Client: These are the two sequences, both numbered sequentially along the chain, so the nanobody's numbers follow no antibody scheme.
Target, an endonuclease from the Bacteroidota/Chlorobiota group: MPYYVYITTNPGRSTLFIGMSDNLCEQLNEHYKNRGDRQTFPGRYYCYKLIYYETYKTAQKAIEREKELKKWSHKKKKTLIENENPQWEFINYL
Starting nanobody: QVQLQESGGGLVQAGGSLRLSCAGSGRTSGISSMAWFRQAPGKEREFVSSIRLSGGTTVYRDSVKGRFTIARDNAANAVYLQMNSLKPEDTAVYYCAAFGPRFLGRYWGQGTQVTVSS

Predicted structure:
């Protein structure tokens, strides 16, 4: 069972959210259901569209990577996405 | 299993133009998009432009919008990068890349040097 470190964005691709989950499909459904909920960042900024993910065998490695990505500038996160998903395609299936 | 070969690089004066080509060979049926990246000495490789082979949707880095155009040649299995109004900051090795669906499979060419003199 993999652990996911992932990046979601709003439909306009202007705002990025970094998250971690052991069930990415359920997590994405939660982001979608919570759109507009100002109490969470992904809800407030409508970051329910998946554009990038990595998998890890252990929670510890996923946690470390999530912390690393959250420290990155927007430009650095954008570069990571461009290197692997240069079309910024939304990933609708896992 | 997919080979990419870039051509069209060279030396050009600032304000000039170059057209890069990328020809793909091998098993290209699994490729969904193609892109150009560049790497200047001492810098990390950076995205320049991409094109989706189905439908032709294009993406550009902000610093090249309006100056560079990516296009697919329907008659040949090739992708082009038309580079206009070149600046010394555009000096780099330009790499062609091909991507499978859902960023599965990634292939790189060997690169072509572009040098823009002031």
């Amino acid at each position: 069972m993999p652990y996911y470190v992932y990046i979601t964005t709003n439909p306009g691709r202007s705002t990025l959210f970094i998250g971690m989950s052991d069930n990415l499909c359920e997590q994405l459904n939660e982001h979608y259901k919570n759109r507009g909920d100002r109490q969470t960042f992904p809800g407030r900024y409508y970051c329910y569209k998946l554009i990038y993910y990595e998998t890890y065998k252990t929670a510890q490695k996923a946690i470390e990577r999530e912390k690393e990505l959250k420290k990155w500038s927007h430009k650095k996160k954008k570069t990571l996405i461009e290197n692997e998903n240069p079309q910024w395609e939304f990933i609708n299936y896992l | 299993q997919v080979q990419l070969q870039e051509s069209g690089g060279g030396l050009v004066q600032a304000g000039g133009s170059l057209r890069l080509s990328c020809a793909g060979s091998g098993r290209t049926s699994g490729i969904s998009s193609m892109a150009w990246f560049r790497q200047a000495p001492g810098k990390e490789r950076e995205f320049v432009s991409s094109i989706r082979l189905s439908g032709g949707t294009t993406v550009y880095r902000d610093s090249v919008k309006g100056r560079f155009t990516i296009a697919r040649d329907n008659a040949a299995n090739a992708v082009y990068l038309q580079m206009n109004s070149l600046k010394p900051e555009d000096t780099a090795v330009y790499y062609c890349a091909a991507f499978g669906p859902r960023f599965l499979g990634r292939y790189w060419g060997q690169g072509t040097q572009v040098t823009v003199s002031s």
Where does the nanobody sit?

Consultant: On a patch of the target built from three pieces: a strand with Ile51, Tyr52 and Tyr53, a helix end with Glu82, Asn83 and Glu84, and the loops after it, from Asn85 to Leu94. The patch mixes greasy and aromatic surface with several acidic side chains. On the nanobody, CDR2 faces target Gln87, with Ser50 also reaching Pro86 and Arg52 pairing with Glu89. CDR3 supplies Phe99, Arg102, Phe103 and Arg106, while framework residues Phe37 and Phe47 rest near Glu82. All of this is computed, not measured: the structures are models, and every verdict on binding reflects how well a structure prediction model rates the interface.

Client: The first mutant pairs Val59→Ile in CDR2 with Leu104→Arg in CDR3. What happens?

Consultant: The pair is predicted to boost binding, so it becomes the incumbent. Residue 59 lies against target Gln87 before and after, and residue 104 has no lasting contact with the target in either form. The contacts therefore don't explain the gain, and the two mutations can't be separated. At most, one can infer that isoleucine, being slightly larger than valine, covers Gln87 a little better.

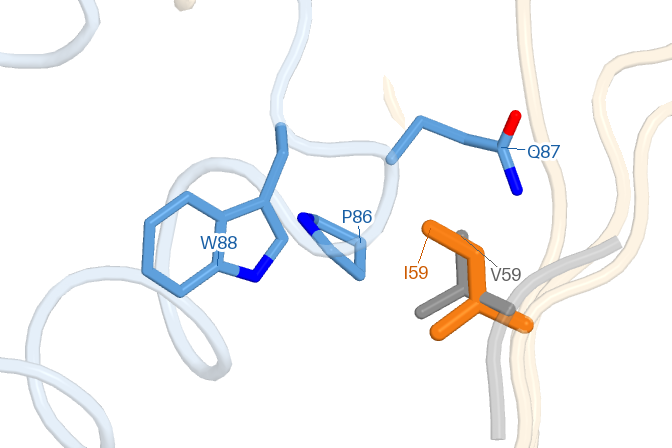
Val59→Ile in close-up, with the old side chain in gray, the new one in orange and target residues Pro86, Gln87 and Trp88 in blue. The close-ups each come from a single predicted structure, whose polar contacts are dashed; a bond that most other predictions lack is treated as absent in the text.

Client: Next is Ser33→Phe, in CDR1. Does the interface have room for a large aromatic there?

Consultant: Apparently not, as this mutant is predicted to diminish binding sharply, and the incumbent stays. Ser33 makes only a slight contact with target Gln87. With phenylalanine in its place, the model no longer settles on a way of docking the two proteins. The likely reason is size: a small side chain gives way to a bulky one at a close-fitting spot.

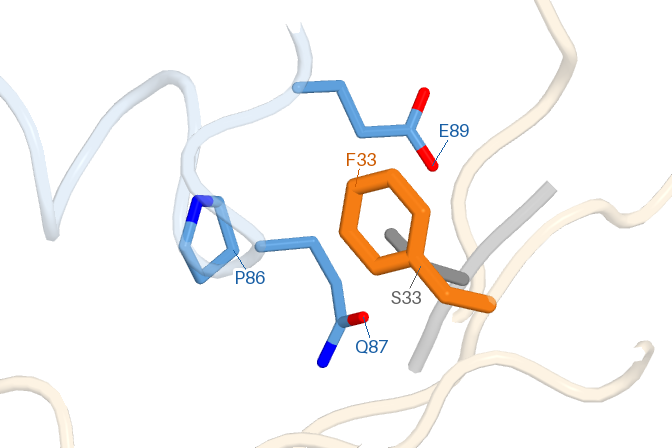
Ser33→Phe in close-up, with target residues Pro86, Gln87 and Glu89.

Client: Phe99→Arg, in CDR3, puts a positive charge near the target's Glu84. How does that fare?

Consultant: Binding is predicted to diminish sharply, and the incumbent is kept. Phe99 rests against target Pro86, and the arginine mutant has no reliable docked arrangement at all. Arginine could in principle attract Glu84, but the inference here is that a charged side chain doesn't replace an aromatic one beside a proline.

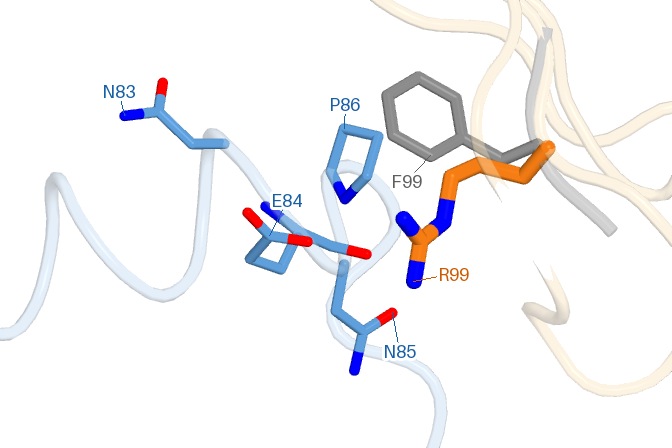
Phe99→Arg, laid onto the earlier design's pose, with target residues Asn83, Glu84, Asn85 and Pro86.

Client: What about Thr58→Asp, in CDR2?

Consultant: A sharp loss of binding is predicted, so the incumbent stands. Thr58 only grazes target Gln87, yet with aspartate the docked arrangement is lost. Since so little contact is at stake, the added negative charge is the likelier culprit, on a patch that already carries several glutamates.

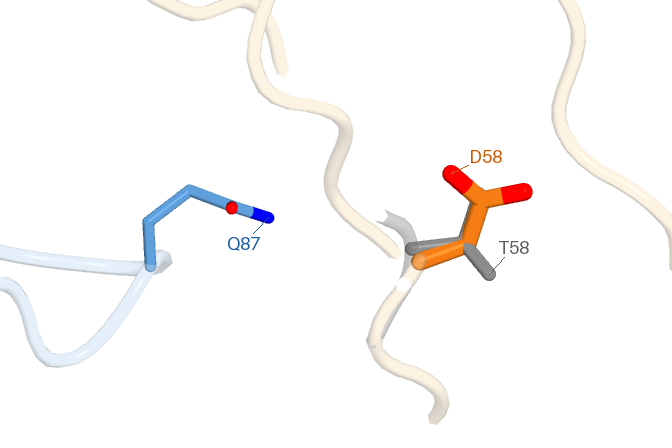
Thr58→Asp, laid onto the earlier design's pose, with target residue Gln87.

Client: Then a double mutant, Ser33→Tyr with Ser50→Tyr. Both exchange a small polar residue for a large aromatic one that keeps a hydroxyl.

Consultant: Together they are predicted to diminish binding sharply, leaving the incumbent in place. Ser50 does a lot in a small space: it touches target Pro86, its side chain hydrogen-bonds to that residue's backbone, and it forms hydrogen bonds with Gln87, one of them through its own backbone. Ser33 adds its light contact with Gln87. None of this survives in a dependable pose. Bulk is again the plausible cause, though the pair doesn't show which tyrosine does more harm.

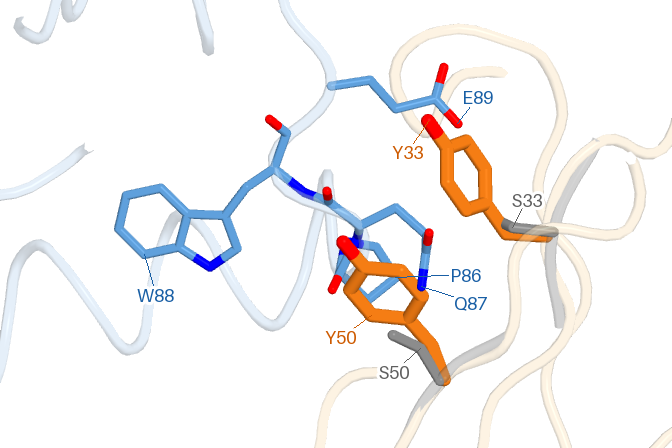
Ser50→Tyr and Ser33→Tyr, laid onto the earlier design's pose, with target residues Pro86, Gln87, Trp88 and Glu89.

Client: Another pair: Arg52→Phe in CDR2 and Phe103→Glu in CDR3. One removes a positive charge, the other adds a negative one.

Consultant: Much weaker binding is predicted, and the incumbent remains. Arg52 lies along target Gln87 and forms a salt bridge with Glu89, which phenylalanine cannot do. Phe103 nestles among Tyr52, Tyr53, Glu84, Asn85 and Ile91. Glutamate would bring negative charge to that largely greasy pocket, close to Glu84, which probably hurts. The docked arrangement is lost, but the blame can't be divided between the two.

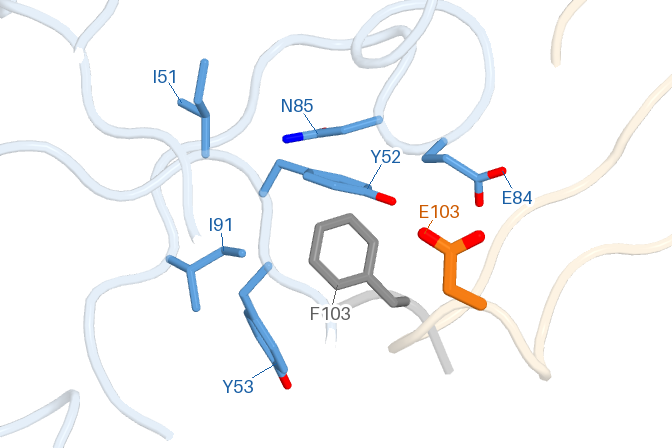
Phe103→Glu, laid onto the earlier design's pose, with target residues Ile51, Tyr52, Tyr53, Glu84, Asn85 and Ile91.

Client: Back to position 99, with Phe99→Tyr. The ring stays and a hydroxyl is added.

Consultant: This mutant is predicted to boost binding and takes over as the incumbent. Phe99 touches target Pro86. Tyr99 keeps that contact, extends to Asn83 and Glu84, and its side chain hydrogen-bonds to the backbone of Asn83. It is reasonable to infer that the hydroxyl adds a polar contact while the ring goes on covering the proline.

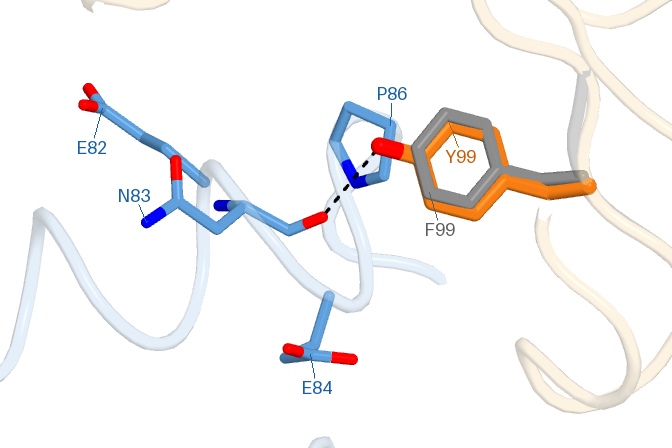
Phe99→Tyr in close-up, with target residues Glu82, Asn83, Glu84 and Pro86.

Client: Now Phe103→Leu, which trades an aromatic ring for a smaller greasy side chain.

Consultant: Binding is predicted to get another boost, and the mutant becomes the incumbent. Leu103 still sits against target Tyr52, Tyr53, Asn85 and Ile91, giving up only the contact with Glu84. Next to it, Arg102 exchanges its side chain's hydrogen bond to the backbone of Tyr93 for one from its own backbone to Tyr53. Perhaps the smaller side chain simply fits this greasy pocket better.

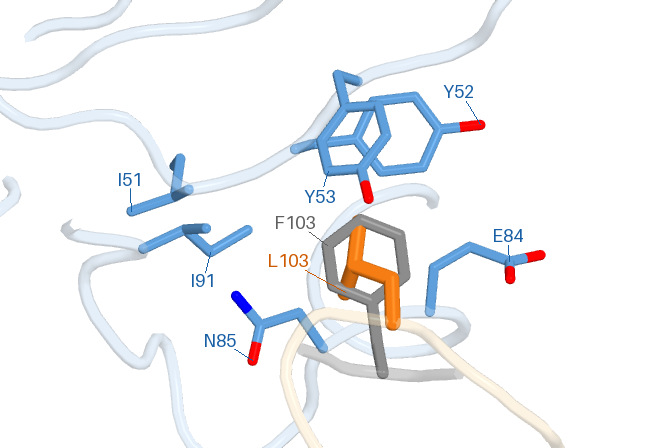
Phe103→Leu in close-up, with target residues Ile51, Tyr52, Tyr53, Glu84, Asn85 and Ile91.

Client: Next, Ser50→Glu together with Tyr99→Arg.

Consultant: The forecast is a sharp drop in binding, so the incumbent holds. Two busy positions change at once: Ser50, with its contacts to target Pro86 and Gln87, and Tyr99, with its contacts to Asn83, Glu84 and Pro86. The model finds no trustworthy pose for the result. Losing the aromatic ring at 99 probably contributes, as arginine also fails there by itself, but the share due to Glu50 stays unknown.

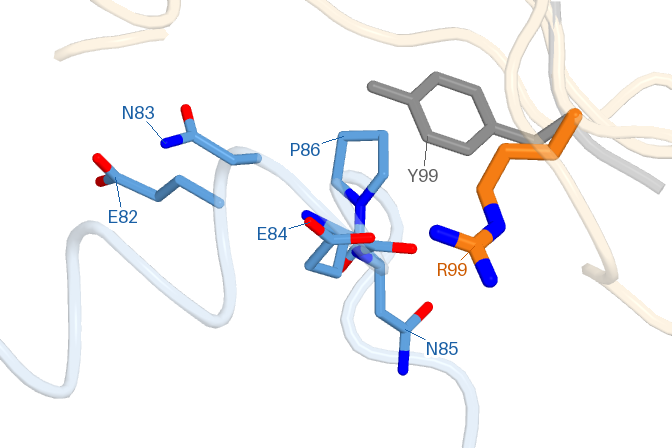
Tyr99→Arg, laid onto the earlier design's pose, with target residues Glu82, Asn83, Glu84, Asn85 and Pro86.

Client: How does the pocket take Leu103→Arg?

Consultant: It is predicted to diminish binding, plainly but less drastically than many of the others, and the incumbent stays. The complex keeps a defined pose. Arg103's side chain hydrogen-bonds to the backbone of target Tyr53, but leucine's contacts with Tyr52, Tyr53, Asn85 and Ile91 are gone. Arg102 also loses its backbone hydrogen bond to Tyr53 and its contact with Ile91, while Ile59 gains one with Trp88. The inference is that one new polar contact doesn't repay the lost greasy ones.

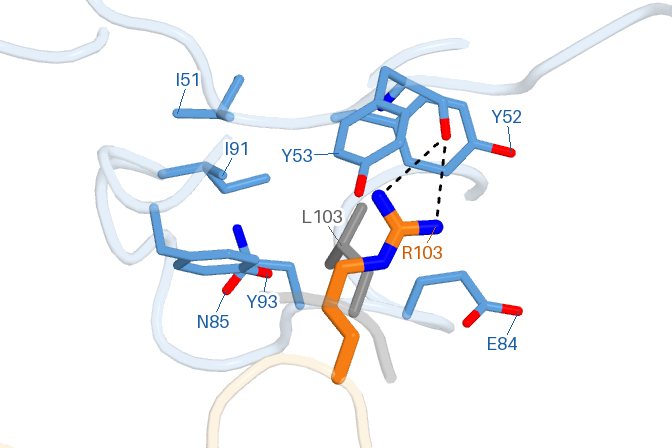
Leu103→Arg in close-up, with target residues Ile51, Tyr52, Tyr53, Glu84, Asn85, Ile91 and Tyr93.

Client: Tyr99→Leu keeps position 99 greasy but removes the ring. Is greasiness enough?

Consultant: It doesn't seem to be: binding is predicted to diminish sharply, and the incumbent is retained. Tyr99's hydrogen bond to the backbone of target Asn83 and its contacts with Asn83, Glu84 and Pro86 all go, along with any settled pose. Leucine has neither ring nor hydroxyl, and one or both appear to matter.

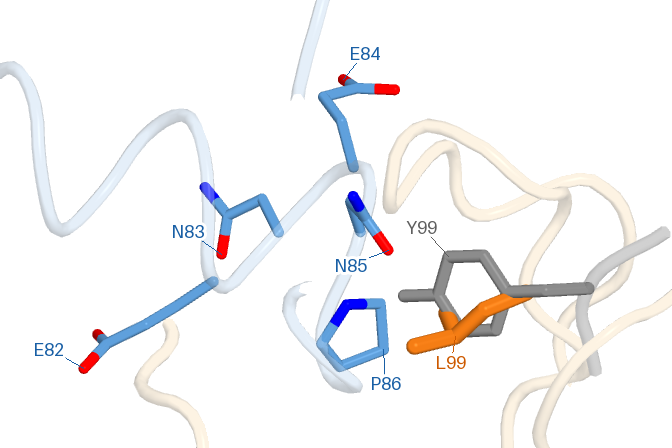
Tyr99→Leu, laid onto the earlier design's pose, with target residues Glu82, Asn83, Glu84, Asn85 and Pro86.

Client: And Tyr99→Val, which is smaller still?

Consultant: The prediction is again a steep fall in binding, with the incumbent unchanged. The same contacts with target Asn83, Glu84 and Pro86 are lost, and no reliable pose replaces them. Valine is probably too short, as well as lacking the ring, to cover the surface that tyrosine covers.

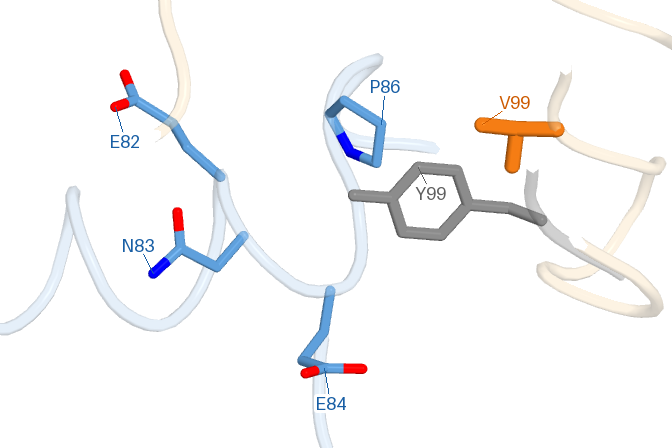
Tyr99→Val in close-up, with target residues Glu82, Asn83, Glu84 and Pro86.

Client: Next, Arg52→Ser in CDR2 is combined with Tyr99→Phe, which restores the starting residue at 99.

Consultant: The combination is predicted to boost binding, and it becomes the incumbent. On paper it gives contacts away. Arg52 lies against target Gln87 and Glu89, whereas Ser52 only skims Gln87. Phe99 keeps Glu84 and Pro86 but drops Asn83 and the hydrogen bond to its backbone. The one listed gain is a hydrogen bond from Arg102 to Tyr93. That doesn't clearly account for the improvement, and neither mutation can claim it. What can be said is that the ring at 99 is kept.

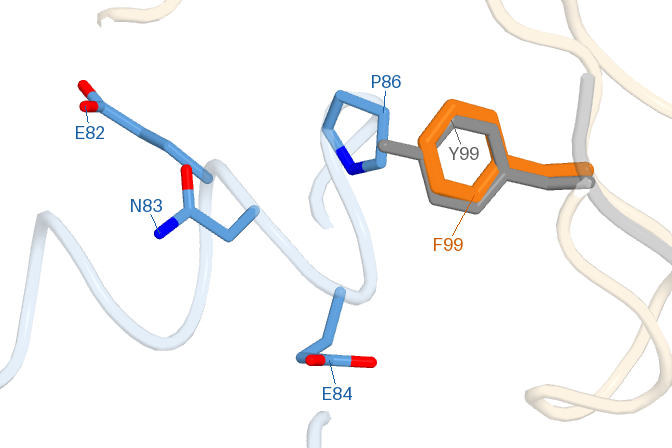
Tyr99→Phe in close-up, with target residues Glu82, Asn83, Glu84 and Pro86.

Client: Then Ile59→Thr with Phe99→Met.

Consultant: Binding is predicted to diminish sharply, so the incumbent stays. Thr59 swaps its contact with target Gln87 for a side-chain hydrogen bond to the backbone of Pro86, and Met99 keeps Pro86 but loses Glu84. Phe47 and Arg106 each gain a hydrogen bond, to Asn83 and Glu84. Against that, Ala35 loses Pro86, Phe37 loses Glu82, and Ser50 loses its backbone hydrogen bond to Gln87. Trading greasy and aromatic cover for polar contacts looks like a poor bargain, though the two mutations can't be told apart.

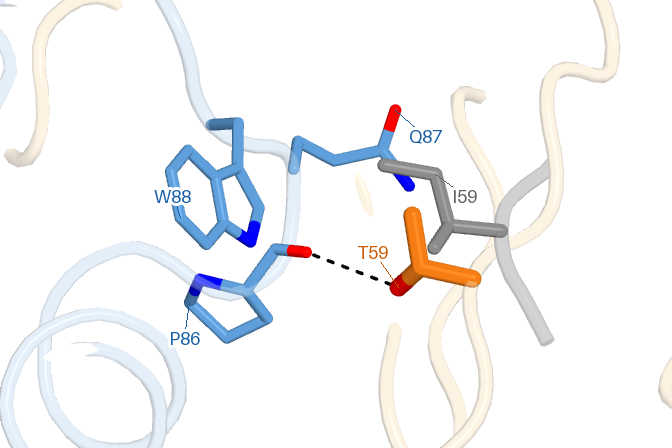
Ile59→Thr in close-up, with target residues Pro86, Gln87 and Trp88.

Client: What does Ala35→Gly in CDR1 do alongside Arg102→Lys in CDR3?

Consultant: The pair is predicted to diminish binding, by a clear but not extreme margin, and the incumbent is kept. Gly35 has no side chain to rest on target Pro86. Lys102 stays against Ile91 and Tyr93 but loses the hydrogen bonds to Tyr53 and Tyr93, gaining one from its backbone to Glu89. Phe99 also loses its contact with Glu84. Positive charge alone apparently doesn't make lysine equal to arginine here, although the glycine may share the blame.

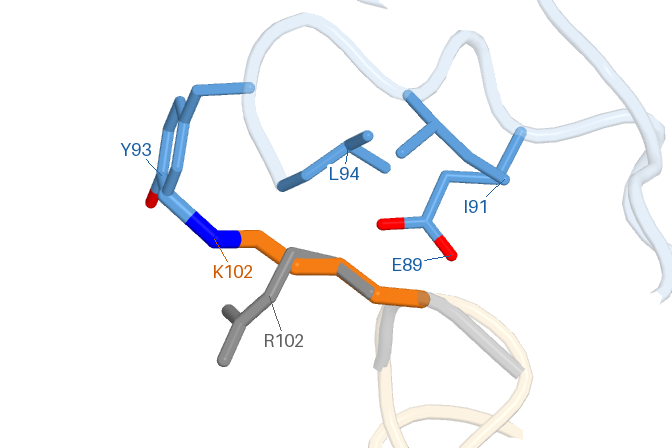
Arg102→Lys in close-up, with target residues Glu89, Ile91, Tyr93 and Leu94.

Client: Ile59→Glu, alone?

Consultant: A sharp loss of binding is predicted, and the incumbent stands. Ile59 lies against target Gln87, and with glutamate there the model has no dependable pose. The probable reason is that a greasy contact is replaced by negative charge on an already acidic patch.

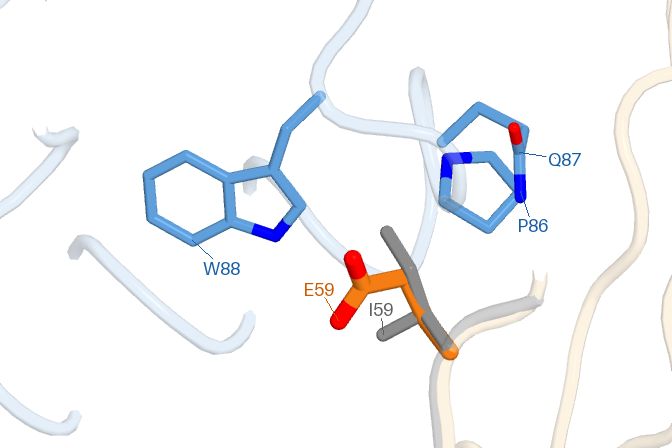
Ile59→Glu, laid onto the earlier design's pose, with target residues Pro86, Gln87 and Trp88.

Client: And Arg102→Trp together with Arg104→Leu?

Consultant: This double mutant is predicted to diminish binding sharply, so the incumbent is not replaced. Trp102 still covers target Ile91 and Tyr93, but the hydrogen bonds to Tyr53 and Tyr93 disappear. Leu104 loses a faint contact with Leu94. Removing two positive charges beside an acidic patch may well hurt, but the pair doesn't reveal which one counts more.

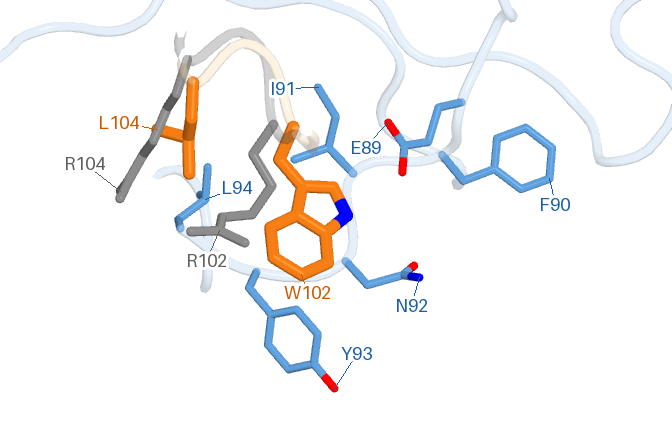
Arg102→Trp and Arg104→Leu in close-up, with target residues Glu89, Phe90, Ile91, Asn92, Tyr93 and Leu94.

Client: So which design comes out on top?

Consultant: The mutant that combines Arg52→Ser with Phe99, built on the earlier gains. Compared with the starting nanobody it carries Arg52→Ser, Val59→Ile, Phe103→Leu and Leu104→Arg. It is predicted to bind far better than the start, in a pose the model holds with confidence.
Final nanobody: QVQLQESGGGLVQAGGSLRLSCAGSGRTSGISSMAWFRQAPGKEREFVSSISLSGGTTIYRDSVKGRFTIARDNAANAVYLQMNSLKPEDTAVYYCAAFGPRLRGRYWGQGTQVTVSS

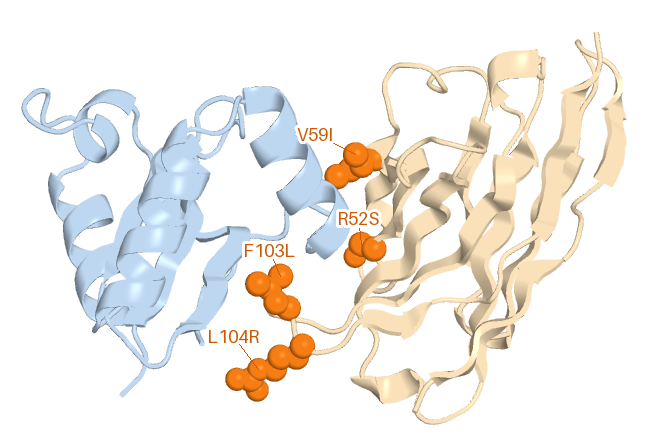
The whole final complex, with the target in pale blue, the binder in pale orange and the side chains that differ from the start as orange spheres.

Client: What does this target want from a binder, then?

Consultant: The predictions favor an aromatic side chain at binder position 99, over target Pro86 and Glu84. Phenylalanine and tyrosine both serve, while arginine, leucine and valine each fail alone; methionine fails too, but only in company with Thr59. Position 103 favors a greasy side chain among Tyr52, Tyr53 and Ile91, with leucine preferred to phenylalanine and arginine worse.

In CDR2, isoleucine suits position 59 against Gln87, and glutamate there is costly. Small residues look best at 33 and 50: phenylalanine at 33 is harmful by itself, while the evidence at 50 comes only from pairs. Serine is acceptable at 52, although its own effect is never isolated.

Arginine is the safest choice at 102, where it touches Ile91 and Tyr93 and hydrogen-bonds to Tyr53 and Tyr93. Lysine and tryptophan do worse, each alongside a second mutation. Arg104 belongs to the best design, but its separate value is unproven. Arg106 forms a salt bridge with Glu84 and is never varied, so keeping it is merely prudent.

Above all, avoid adding negative charge: every mutant that does so is predicted to bind much more weakly, two of them through a single mutation, at 58 and at 59. Be wary, too, of bulk at the tight CDR1 and CDR2 positions, and of giving up greasy or aromatic cover for a lone hydrogen bond.